# Reshaping a minibinder for ribose-5-phosphate isomerase B

A leucine sits on a surface helix of the target, a greasy spot flanked by charged and aromatic side chains. It marks the middle of our site on bacterial allose-6-phosphate isomerase, also known as ribose-5-phosphate isomerase B. The binder is a helical miniprotein of 63 residues. Every structure and binding outcome here is predicted, and none is measured.

Target sequence: MLREKIFVASDHAGFELKEKITLFLQDQKISYEDLGPFDASRCDYPDFAHSLSSKINEKTFGILICGSGIGMSIAANRHKNIRCALCNEPLSAKLSREHNDANVLALGSRLIGVDMAFEIIVNFINTSFSGGRHCQRINKIEEVI

Starting binder: SFEEEVARRFGLFDENGNLLSLREIYRILLKLYDSMTREEKAEVARFKRELRRQYQEERRRQQ

The two are predicted to dock like this:
Amino acid sequence: MLREKIFVASDHAGFELKEKITLFLQDQKISYEDLGPFDASRCDYPDFAHSLSSKINEKTFGILICGSGIGMSIAANRHKNIRCALCNEPLSAKLSREHNDANVLALGSRLIGVDMAFEIIVNFINTSFSGGRHCQRINKIEEVI
Amino acid sequence: SFEEEVARRFGLFDENGNLLSLREIYRILLKLYDSMTREEKAEVARFKRELRRQYQEERRRQQ
């Protein structure tokens, strides 16, 4: 893995997929921390998106899971320096890293199966940012007036 | 204890009665996950959290 730790969080719709993801990460010897929830009780996805976003830096990645992944991506992208990519297949995960230096991955538990989720994650955490001309474009994301 | 009950239920002890390694435990739980009840899934989430806490505490003491 290209960074030191992955933070993981979900809402209730993403809970079971998050549990499988954390089991997978441990089996693969990937350092992670689960920010919750710890059962499938109803909860609000923005609370977890905000909590996880506060922990992201150049040494960490985030994974946010909800029903479609859309709400998680919207909430996470409200934070300065968060680049959250909603990915339903591995190519978009790879491109989000190469071109966009994405630091948070959003997943939709109702849209993808567990094997697809694992493939998306592996491509996300193991793909380098290409740099170069992409740096100037990424810097413009933060130029909100 | 809760940890012993979960470990017994899912076969997480070796032939000597010691808890399996963290990696082996997580591998077994991943294979069984879809067959678990909702209550068992919640118990496993708590079990995983407690084991992770203990593992992280041991690493800090050795640093």
């Amino acid at each position: 893995m290209l960074r030191e730790k992955i933070f993981v969080a979900s809402d209730h719709a993403g809970f079971e997929l998050k549990e499988k993801i954390t089991l997978f990460l441990q089996d693969q010897k990937i350092s992670y921390e689960d920010l919750g929830p710890f059962d499938a009780s109803r909860c609000d996805y923005p609370d977890f998106a905000h909590s996880l976003s506060s922990k992201i830096n150049e040494k960490t990645f985030g994974i946010l899971i909800c029903g479609s992944g859309i709400g998680m991506s919207i909430a996470a992208n409200r934070h300065k320096n968060i680049r959250c990519a909603l990915c339903n297949e591995p190519l978009s995960a790879k491109l989000s890293r190469e071109h966009n230096d994405a630091n948070v991955l959003a997943l939709g538990s109702r849209l993808i199966g567990v094997d697809m989720a694992f493939e998306i994650i592996v491509n996300f955490i193991n793909t380098s940012f290409s740099g170069g001309r992409h740096c100037q474009r990424i810097n413009k994301i933060e130029e909100v007036i | 204890s809760f940890e012993e009950e979960v470990a017994r239920r899912f076969g997480l002890f070796d032939e000597n009665g010691n808890l399996l390694s963290l990696r082996e435990i997580y591998r077994i739980l991943l294979k069984l996950y879809d067959s678990m009840t909702r209550e068992e899934k919640a118990e496993v989430a708590r079990f995983k959290r407690e084991l992770r806490r203990q593992y992280q505490e041991e690493r800090r003491r050795q640093q």

The binder's second and third helices face that leucine, target Leu23, and its neighbours. A script makes each candidate by changing the parent sequence, meaning the best design so far. All changes are in the binder.

## Arg23→Ile and Lys48→Arg

Q: On helix 2, Arg23 forms a salt bridge with target Asp27 and hydrogen-bonds to its backbone. On helix 3, Lys48 pairs with target Glu19, bonds to Thr22 and rests on Leu23. What happens with isoleucine at 23 and arginine at 48?

A: Computed binding goes down sharply, and no reliable pose emerges. Isoleucine gives up polar contacts, while arginine keeps the charge but may fit the lysine's niche poorly. Either could be responsible.

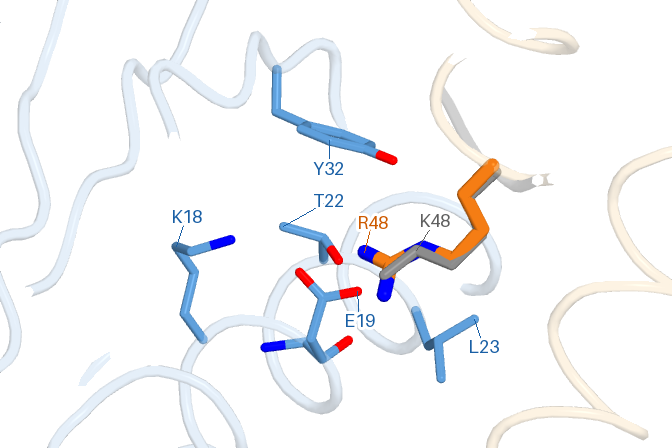
Lys48→Arg is laid onto the parent's pose near target Glu19, Thr22 and Leu23, with the old side chain gray, the new one orange and target residues blue. In every panel, a dashed line is a polar contact in that particular model; the text counts only contacts that most of the models share.

## Tyr26→His and Lys41→His

Q: Tyr26 on helix 2 lies against target Leu23 and Gln26, and Lys41 on helix 3 makes a salt bridge with target Glu16. Can histidine stand in for both?

A: This candidate is expected to be a far weaker binder, and its placement is uncertain. Histidine is smaller than tyrosine and mostly uncharged, so it may both thin the packing and lose the salt bridge.

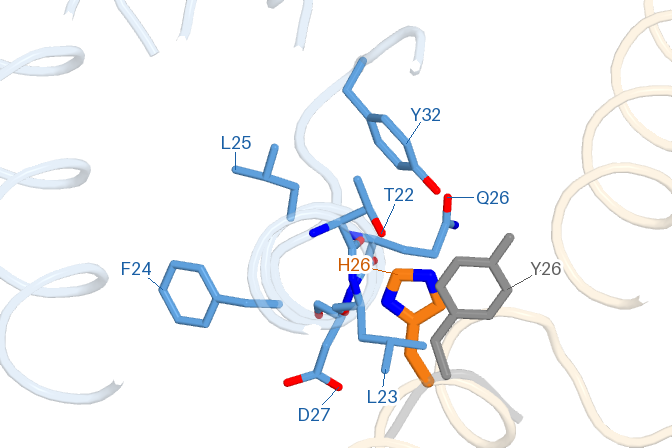
Tyr26→His is overlaid on the parent's pose beside target Leu23, Gln26 and Tyr32.

## Asp34→Leu and Arg52→Tyr

Q: Asp34 on helix 2 pairs with target Lys20. Arg52 on helix 3 hydrogen-bonds to target Gln26 and the backbone of Tyr32, and also leans on that tyrosine. How do leucine and tyrosine fare in their places?

A: Predicted binding is greatly reduced. There is no dependable complex to inspect, but leucine cannot replace the aspartate's charge, which is one plausible cost.

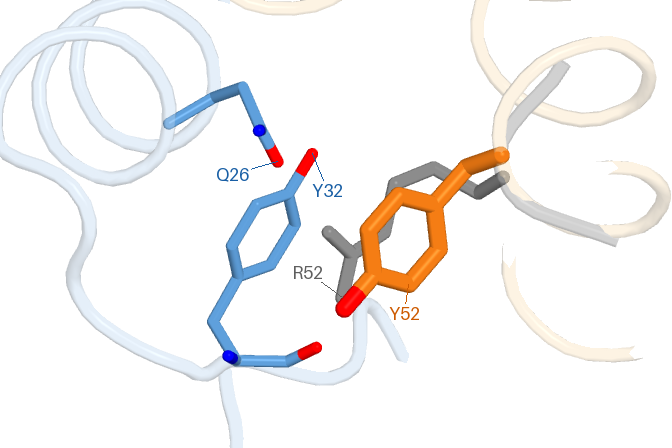
Arg52→Tyr is placed on the parent's pose next to target Gln26 and Tyr32.

## Asp34→Tyr and Arg52→Ile

Q: What if Asp34, the partner of target Lys20, becomes tyrosine, while Arg52, beside target Gln26 and Tyr32, becomes isoleucine?

A: Again computed binding falls steeply, leaving no clear pose. The missing salt bridge is a shared suspect, although both candidates also alter position 52.

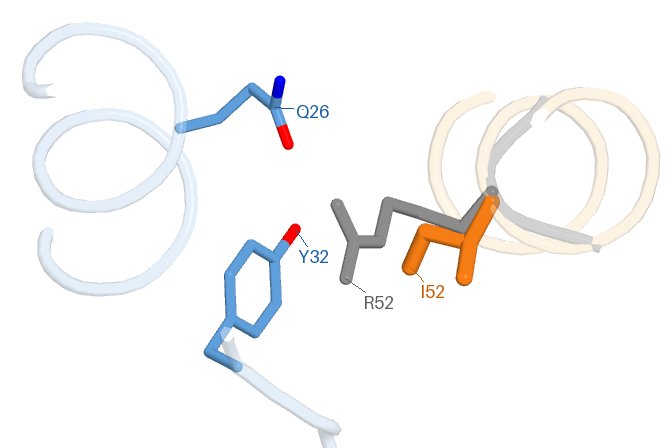
Arg52→Ile is superimposed on the parent's pose with target Gln26 and Tyr32.

## Arg49→Phe and Arg52→Ile

Q: Arg49 on helix 3 touches Phe38 in a target loop. What does phenylalanine do there, combined with isoleucine in place of Arg52, the neighbour of target Tyr32?

A: Predicted binding is reduced, and the binder's position is unresolved. The loss is milder than in the previous candidate, which shares Ile52, hinting that Asp34→Tyr costs more than Arg49→Phe.

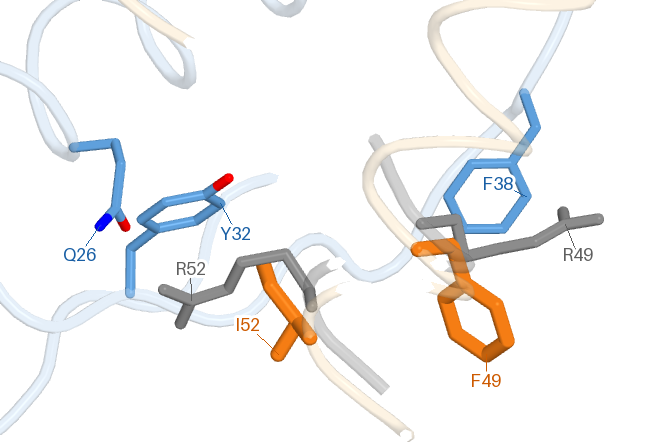
Arg52→Ile and Arg49→Phe appear with target Gln26, Tyr32 and Phe38.

## Leu29→Pro and Leu30→Ile

Q: In helix 2, Leu29 touches target Leu23, while Leu30 nestles among target Lys20, Leu23, Phe24 and Phe118. What follows from proline at 29 and isoleucine at 30?

A: A much weaker binder is expected, with no trustworthy pose. Proline lacks the backbone hydrogen a helix needs and probably distorts this one, though Ile30 may contribute.

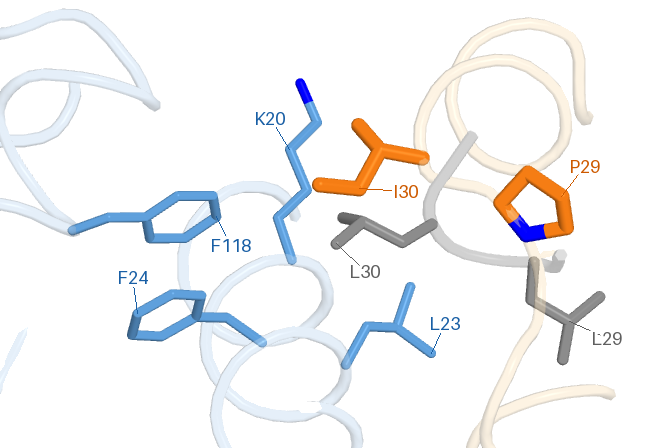
Leu30→Ile and Leu29→Pro are shown with target Lys20, Leu23, Phe24 and Phe118.

## Asp34→Gly and Gln56→Asn

Q: Asp34 bridges to target Lys20, whereas Gln56 on helix 3 has no lasting contact with the target. How does the binder respond to glycine and asparagine?

A: Computed binding drops a long way, and the complex is poorly defined. Glycine removes the charge and tends to loosen helices, making it the likelier cause.

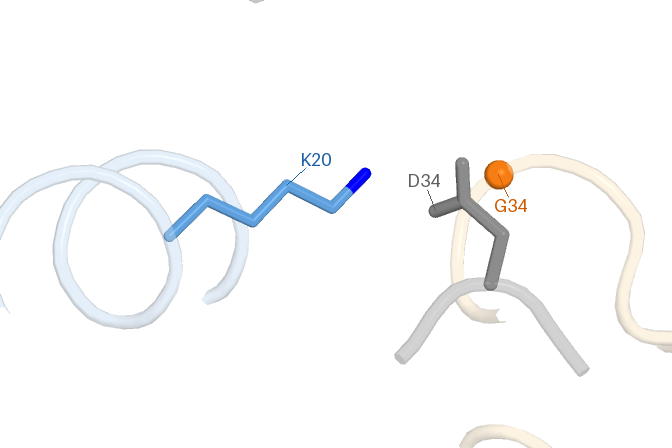
Asp34→Gly is drawn opposite target Lys20.

## Asp34→His and Arg38→Pro

Q: Histidine now replaces Asp34 across from target Lys20, and proline replaces Arg38, which has no regular target partner, early in helix 3. What is the effect?

A: Predicted binding is heavily reduced, with no convincing placement. Every replacement of Asp34 accompanies a large loss, suggesting that its salt bridge matters, but each comes with a second change.

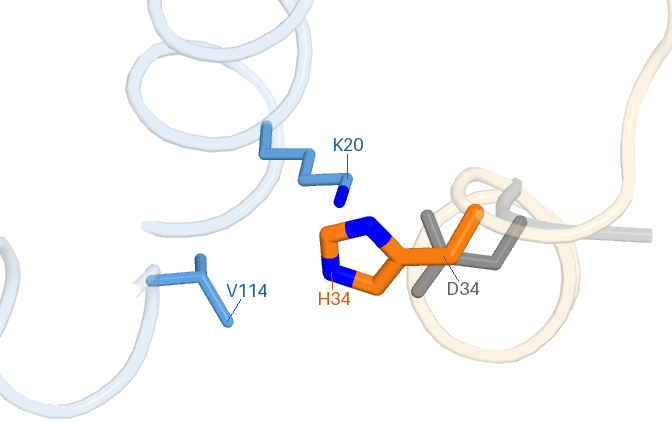
Asp34→His is laid onto the parent's pose near target Lys20 and Val114.

## Lys31→Ala and Arg49→Gln

Q: Lys31 on helix 2 makes no consistent target contact, and Arg49 lies against target Phe38. What comes of trading them for alanine and glutamine?

A: Computed binding goes up, and both changes enter the parent sequence. Gln49 still touches target Phe38, and binder Tyr26 gains a hydrogen bond to target Tyr32. Alanine may steady the helix, or shedding positive charge may ease repulsion within the binder. The contacts don't settle which change helps.

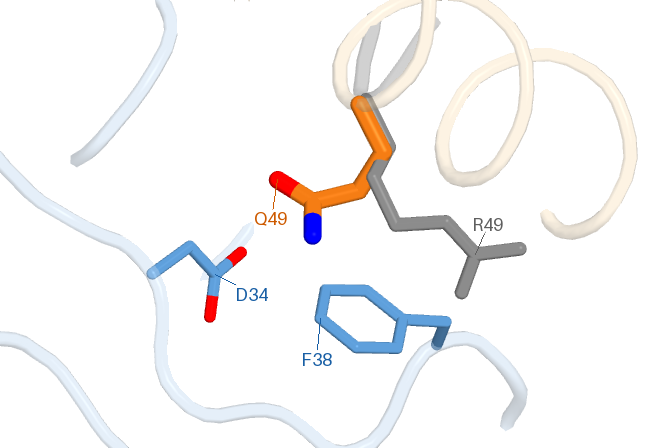
Arg49→Gln is shown beside target Asp34 and Phe38.

## Arg38→Tyr and Ala42→Asp

Q: In the new parent sequence, Arg38 grazes target Ala40 and Ser41, and Ala42, a turn along helix 3, brushes target Phe38 and Asp39. How do tyrosine and aspartate suit this loop?

A: The candidate is expected to bind far more weakly, and it finds no settled pose. Asp42 would put a negative charge near target Asp39, so repulsion is plausible, as is crowding by the new ring.

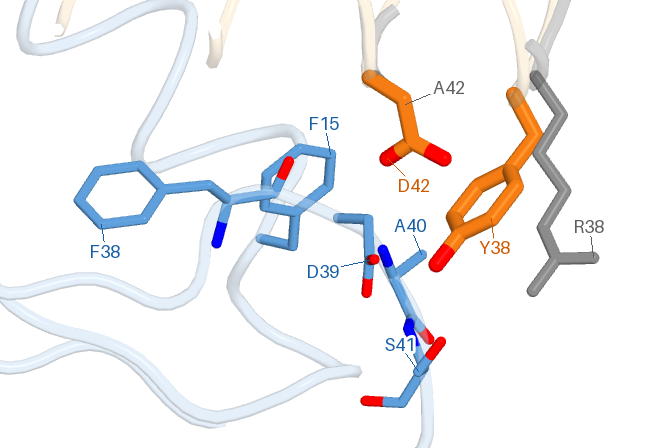
Arg38→Tyr and Ala42→Asp are overlaid on the parent's pose by target Phe38, Asp39, Ala40 and Ser41.

## Leu22→Ile and Ala45→Leu

Q: Leu22 on helix 2 rests on target Gln26, and Ala45 on helix 3 meets target Phe15 and Phe38. What do isoleucine at 22 and leucine at 45 bring?

A: Predicted binding is much reduced, and the arrangement becomes uncertain. Leucine may be too large for the space beneath the two rings, and isoleucine's branch near the backbone may fit position 22 badly.

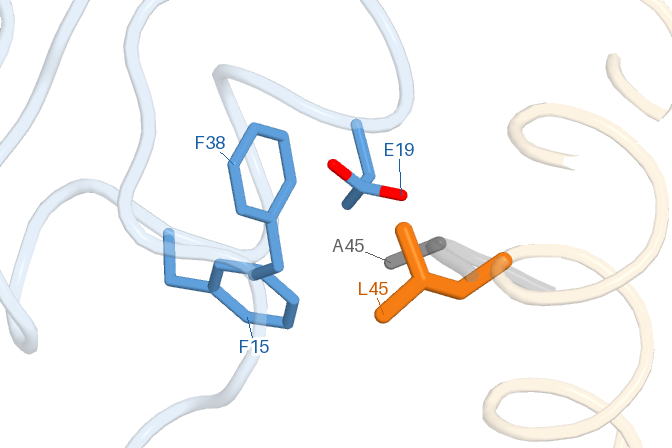
Ala45→Leu appears with target Phe15, Glu19 and Phe38.

## Arg23→Gln and Tyr26→Phe

Q: Arg23 pairs with target Asp27 and sits near the positive target Lys29. Tyr26 contacts target Leu23, Gln26 and Tyr32, hydrogen-bonding to the last. What happens with glutamine and phenylalanine?

A: Predicted binding is improved, and both changes carry forward. Gln23 loses the salt bridge but keeps the backbone hydrogen bond and the packing against target Asp27 and Lys29. Phe26 holds target Leu23 and Gln26 while letting go of Tyr32. Relief of charge repulsion may outweigh the lost bonds, though the greasier ring could also help.

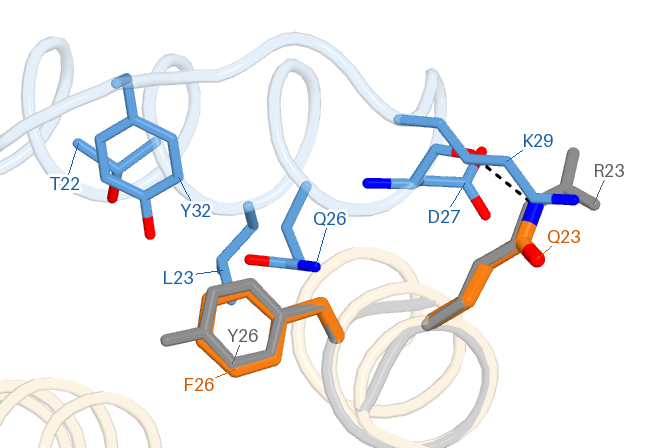
Tyr26→Phe and Arg23→Gln are drawn with target Leu23, Gln26, Asp27, Lys29 and Tyr32.

## Leu22→Ala and Arg46→Trp

Q: Leu22 leans on target Gln26, and Arg46 on helix 3 skims target Phe38 and Asp39. What if the first shrinks to alanine and the second becomes tryptophan?

A: Computed binding goes down. Ala22 hardly reaches target Gln26, and Trp46 finds no stable partner, so packing seems to be lost with nothing in return.

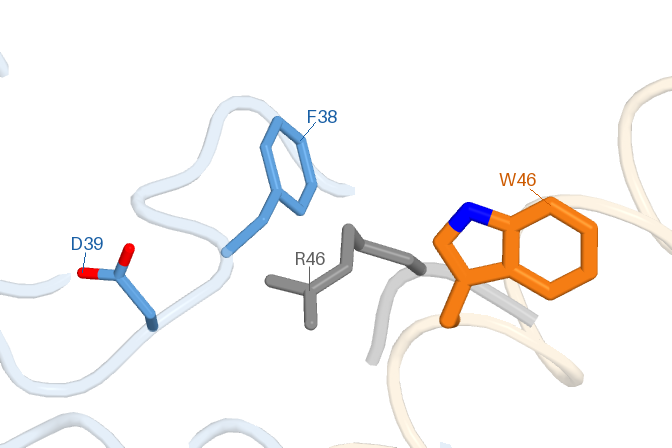
Arg46→Trp is shown near target Phe38 and Asp39.

## Phe26→Met and Gln49→Tyr

Q: Phe26 covers target Leu23 and Gln26, while Gln49 meets target Phe38. How do methionine and tyrosine compare?

A: This is expected to be a weaker binder. Both new residues keep the same partners, so the contacts don't explain the loss. Flexible methionine may simply pack less firmly than a ring.

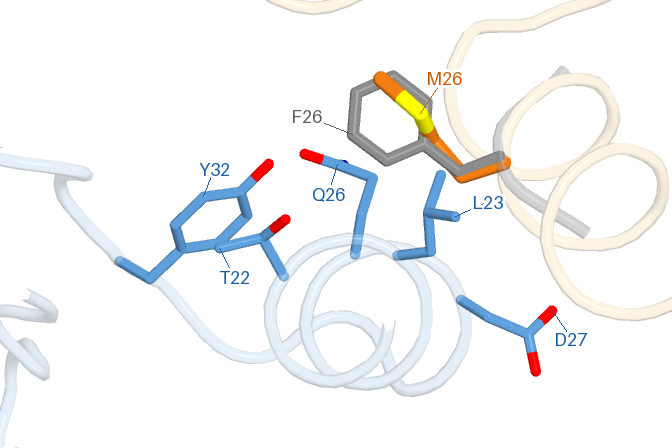
Phe26→Met appears among target Leu23, Gln26 and Tyr32.

## Leu29→Ile and Leu30→Lys

Q: Both leucines touch target Leu23, and Leu30 also reaches target Lys20, Phe24 and Phe118. What results from isoleucine at 29 and lysine at 30?

A: Computed binding plunges, and no credible pose remains. Lysine is the likely cause, since it would bring a positive charge into a hydrophobic patch next to target Lys20.

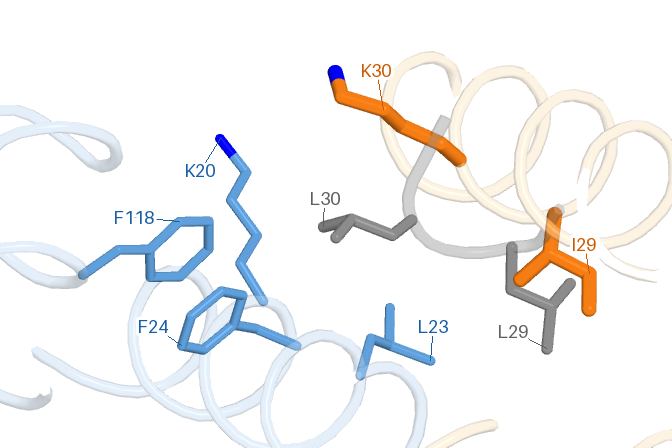
Leu30→Lys and Leu29→Ile are placed on the parent's pose against target Lys20, Leu23, Phe24 and Phe118.

## Ile25→Ser and Arg52→Leu

Q: Ile25 on helix 2 has no persistent target contact, and Arg52 hydrogen-bonds to target Gln26 and the backbone of Tyr32. Where do serine and leucine take the design?

A: A stronger binder is expected, and the parent sequence takes both changes. Leu52 gives up the hydrogen bonds but stays against target Tyr32, which binder Phe26 now touches too. A small hydrophobic cluster may be the benefit. Leucine suits helices better than the isoleucine or tyrosine tried here earlier, but those had different companions, and Ser25 may share the credit.

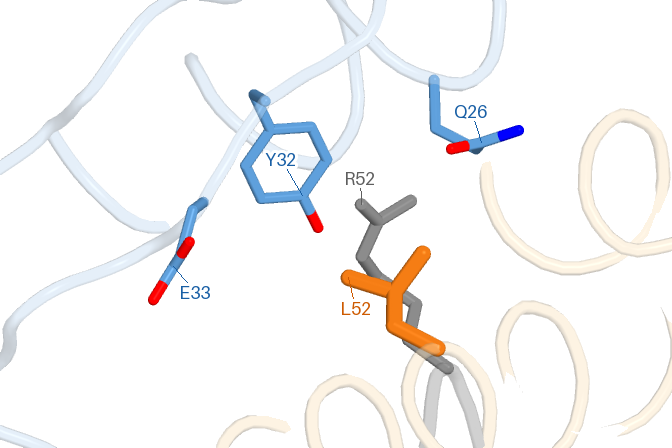
Arg52→Leu is drawn with target Gln26, Tyr32 and Glu33.

## Glu4→Met and Leu22→Val

Q: Glu4 on helix 1 has no steady partner on the target, while Leu22 contacts target Gln26. What do methionine and valine do?

A: Predicted binding is sharply reduced. Met4 stays out of the interface, and Val22 only grazes target Asp27. Binder Phe26, Arg27 and Leu30 lose their packing against target Tyr32, Asp27 and Phe24, respectively. Leu22 may help seat the whole helix.

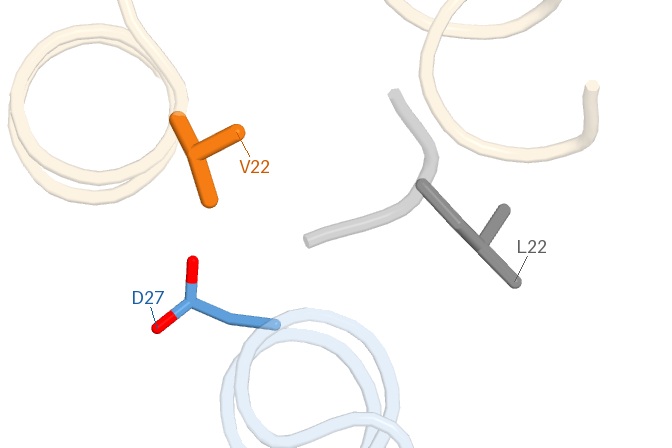
Leu22→Val is shown near target Asp27, with the parent binder laid onto the new pose.

## Leu29→Ile and Leu30→Phe

Q: Leu29 sits on target Leu23, and Leu30 on the patch of target Lys20, Leu23, Phe24 and Phe118. How does isoleucine at 29 fare with phenylalanine at 30?

A: Predicted binding is essentially unchanged, so the parent sequence stays. Ile29 keeps its contact, and Phe30 retains all but target Phe24. Binder Gln23 gains a hydrogen bond to the backbone of target Gln26, while binder Phe26 and Arg27 stop packing against target Tyr32 and Asp27. Ile29 is tolerated here, which points to Lys30 in the earlier loss.

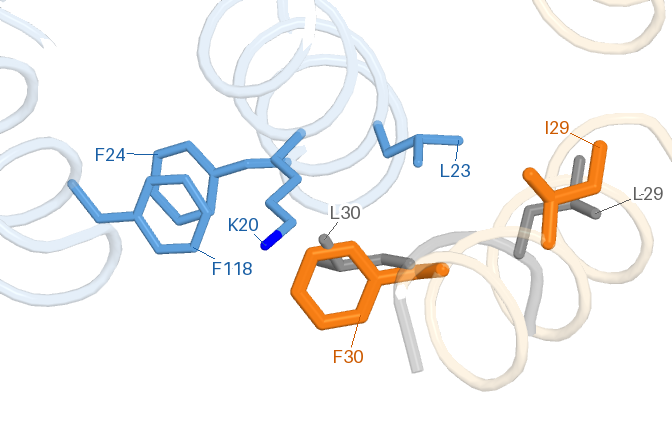
Leu30→Phe and Leu29→Ile appear with target Lys20, Leu23, Phe24 and Phe118.

## Leu22→Val and Leu51→Val

Q: Leu22 lies against target Gln26, and Leu51 on helix 3 makes no sustained target contact. What if both become valine?

A: Computed binding goes down steeply. Val22 moves to target Asp27, binder Phe2 meets target Gln26, and binder Phe26 picks up target Phe24 and Asp27. Binder Gln23 loses its hold on target Asp27 and Lys29. Both Val22 candidates rearrange the interface, suggesting that valine cannot position the helix as leucine does.

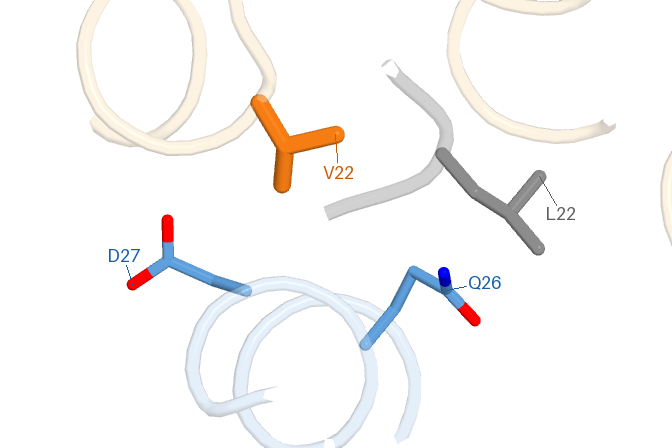
Leu22→Val is drawn by target Gln26 and Asp27, with the parent binder superimposed on the new pose.

## What the predictions favor

The best design comes from the Ile25→Ser and Arg52→Leu candidate, which also carries Lys31→Ala, Arg49→Gln, Arg23→Gln and Tyr26→Phe. Its predicted binding is greatly improved over the start, and its interface is modelled with confidence.

Final binder: SFEEEVARRFGLFDENGNLLSLQESFRILLALYDSMTREEKAEVARFKQELLRQYQEERRRQQ

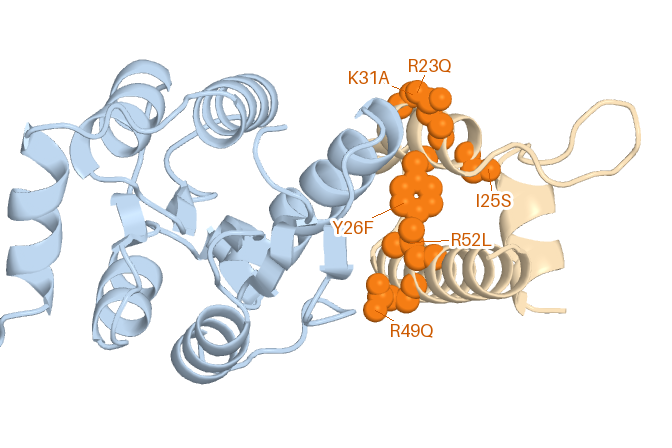
The final complex shows the target in pale blue and the binder in pale orange, with side chains that differ from the start as orange spheres.

The predictions favor a hydrophobic centre over target Leu23: phenylalanine at binder position 26, leucine or isoleucine at 29, and leucine or phenylalanine at 30. Nearby, they favor Leu22 against target Gln26, Leu52 against target Tyr32, and a small Ala45 against target Phe15 and Phe38.

Around that centre they favor matched charges, with binder Asp34, Lys41 and Lys48 facing target Lys20, Glu16 and Glu19. Neutral glutamine serves at 23, where target Asp27 and Lys29 present opposite charges, and at 49, beside target Phe38. Binder Arg27 and Tyr33 also line the interface but remain untested.

Because the changes come in pairs, the warnings are inferences. The predictions disfavor proline in the contacting helices, charge at 30, an acid at 42, bulk at 45, loss of the acid at 34, and shorter or differently branched side chains at 22.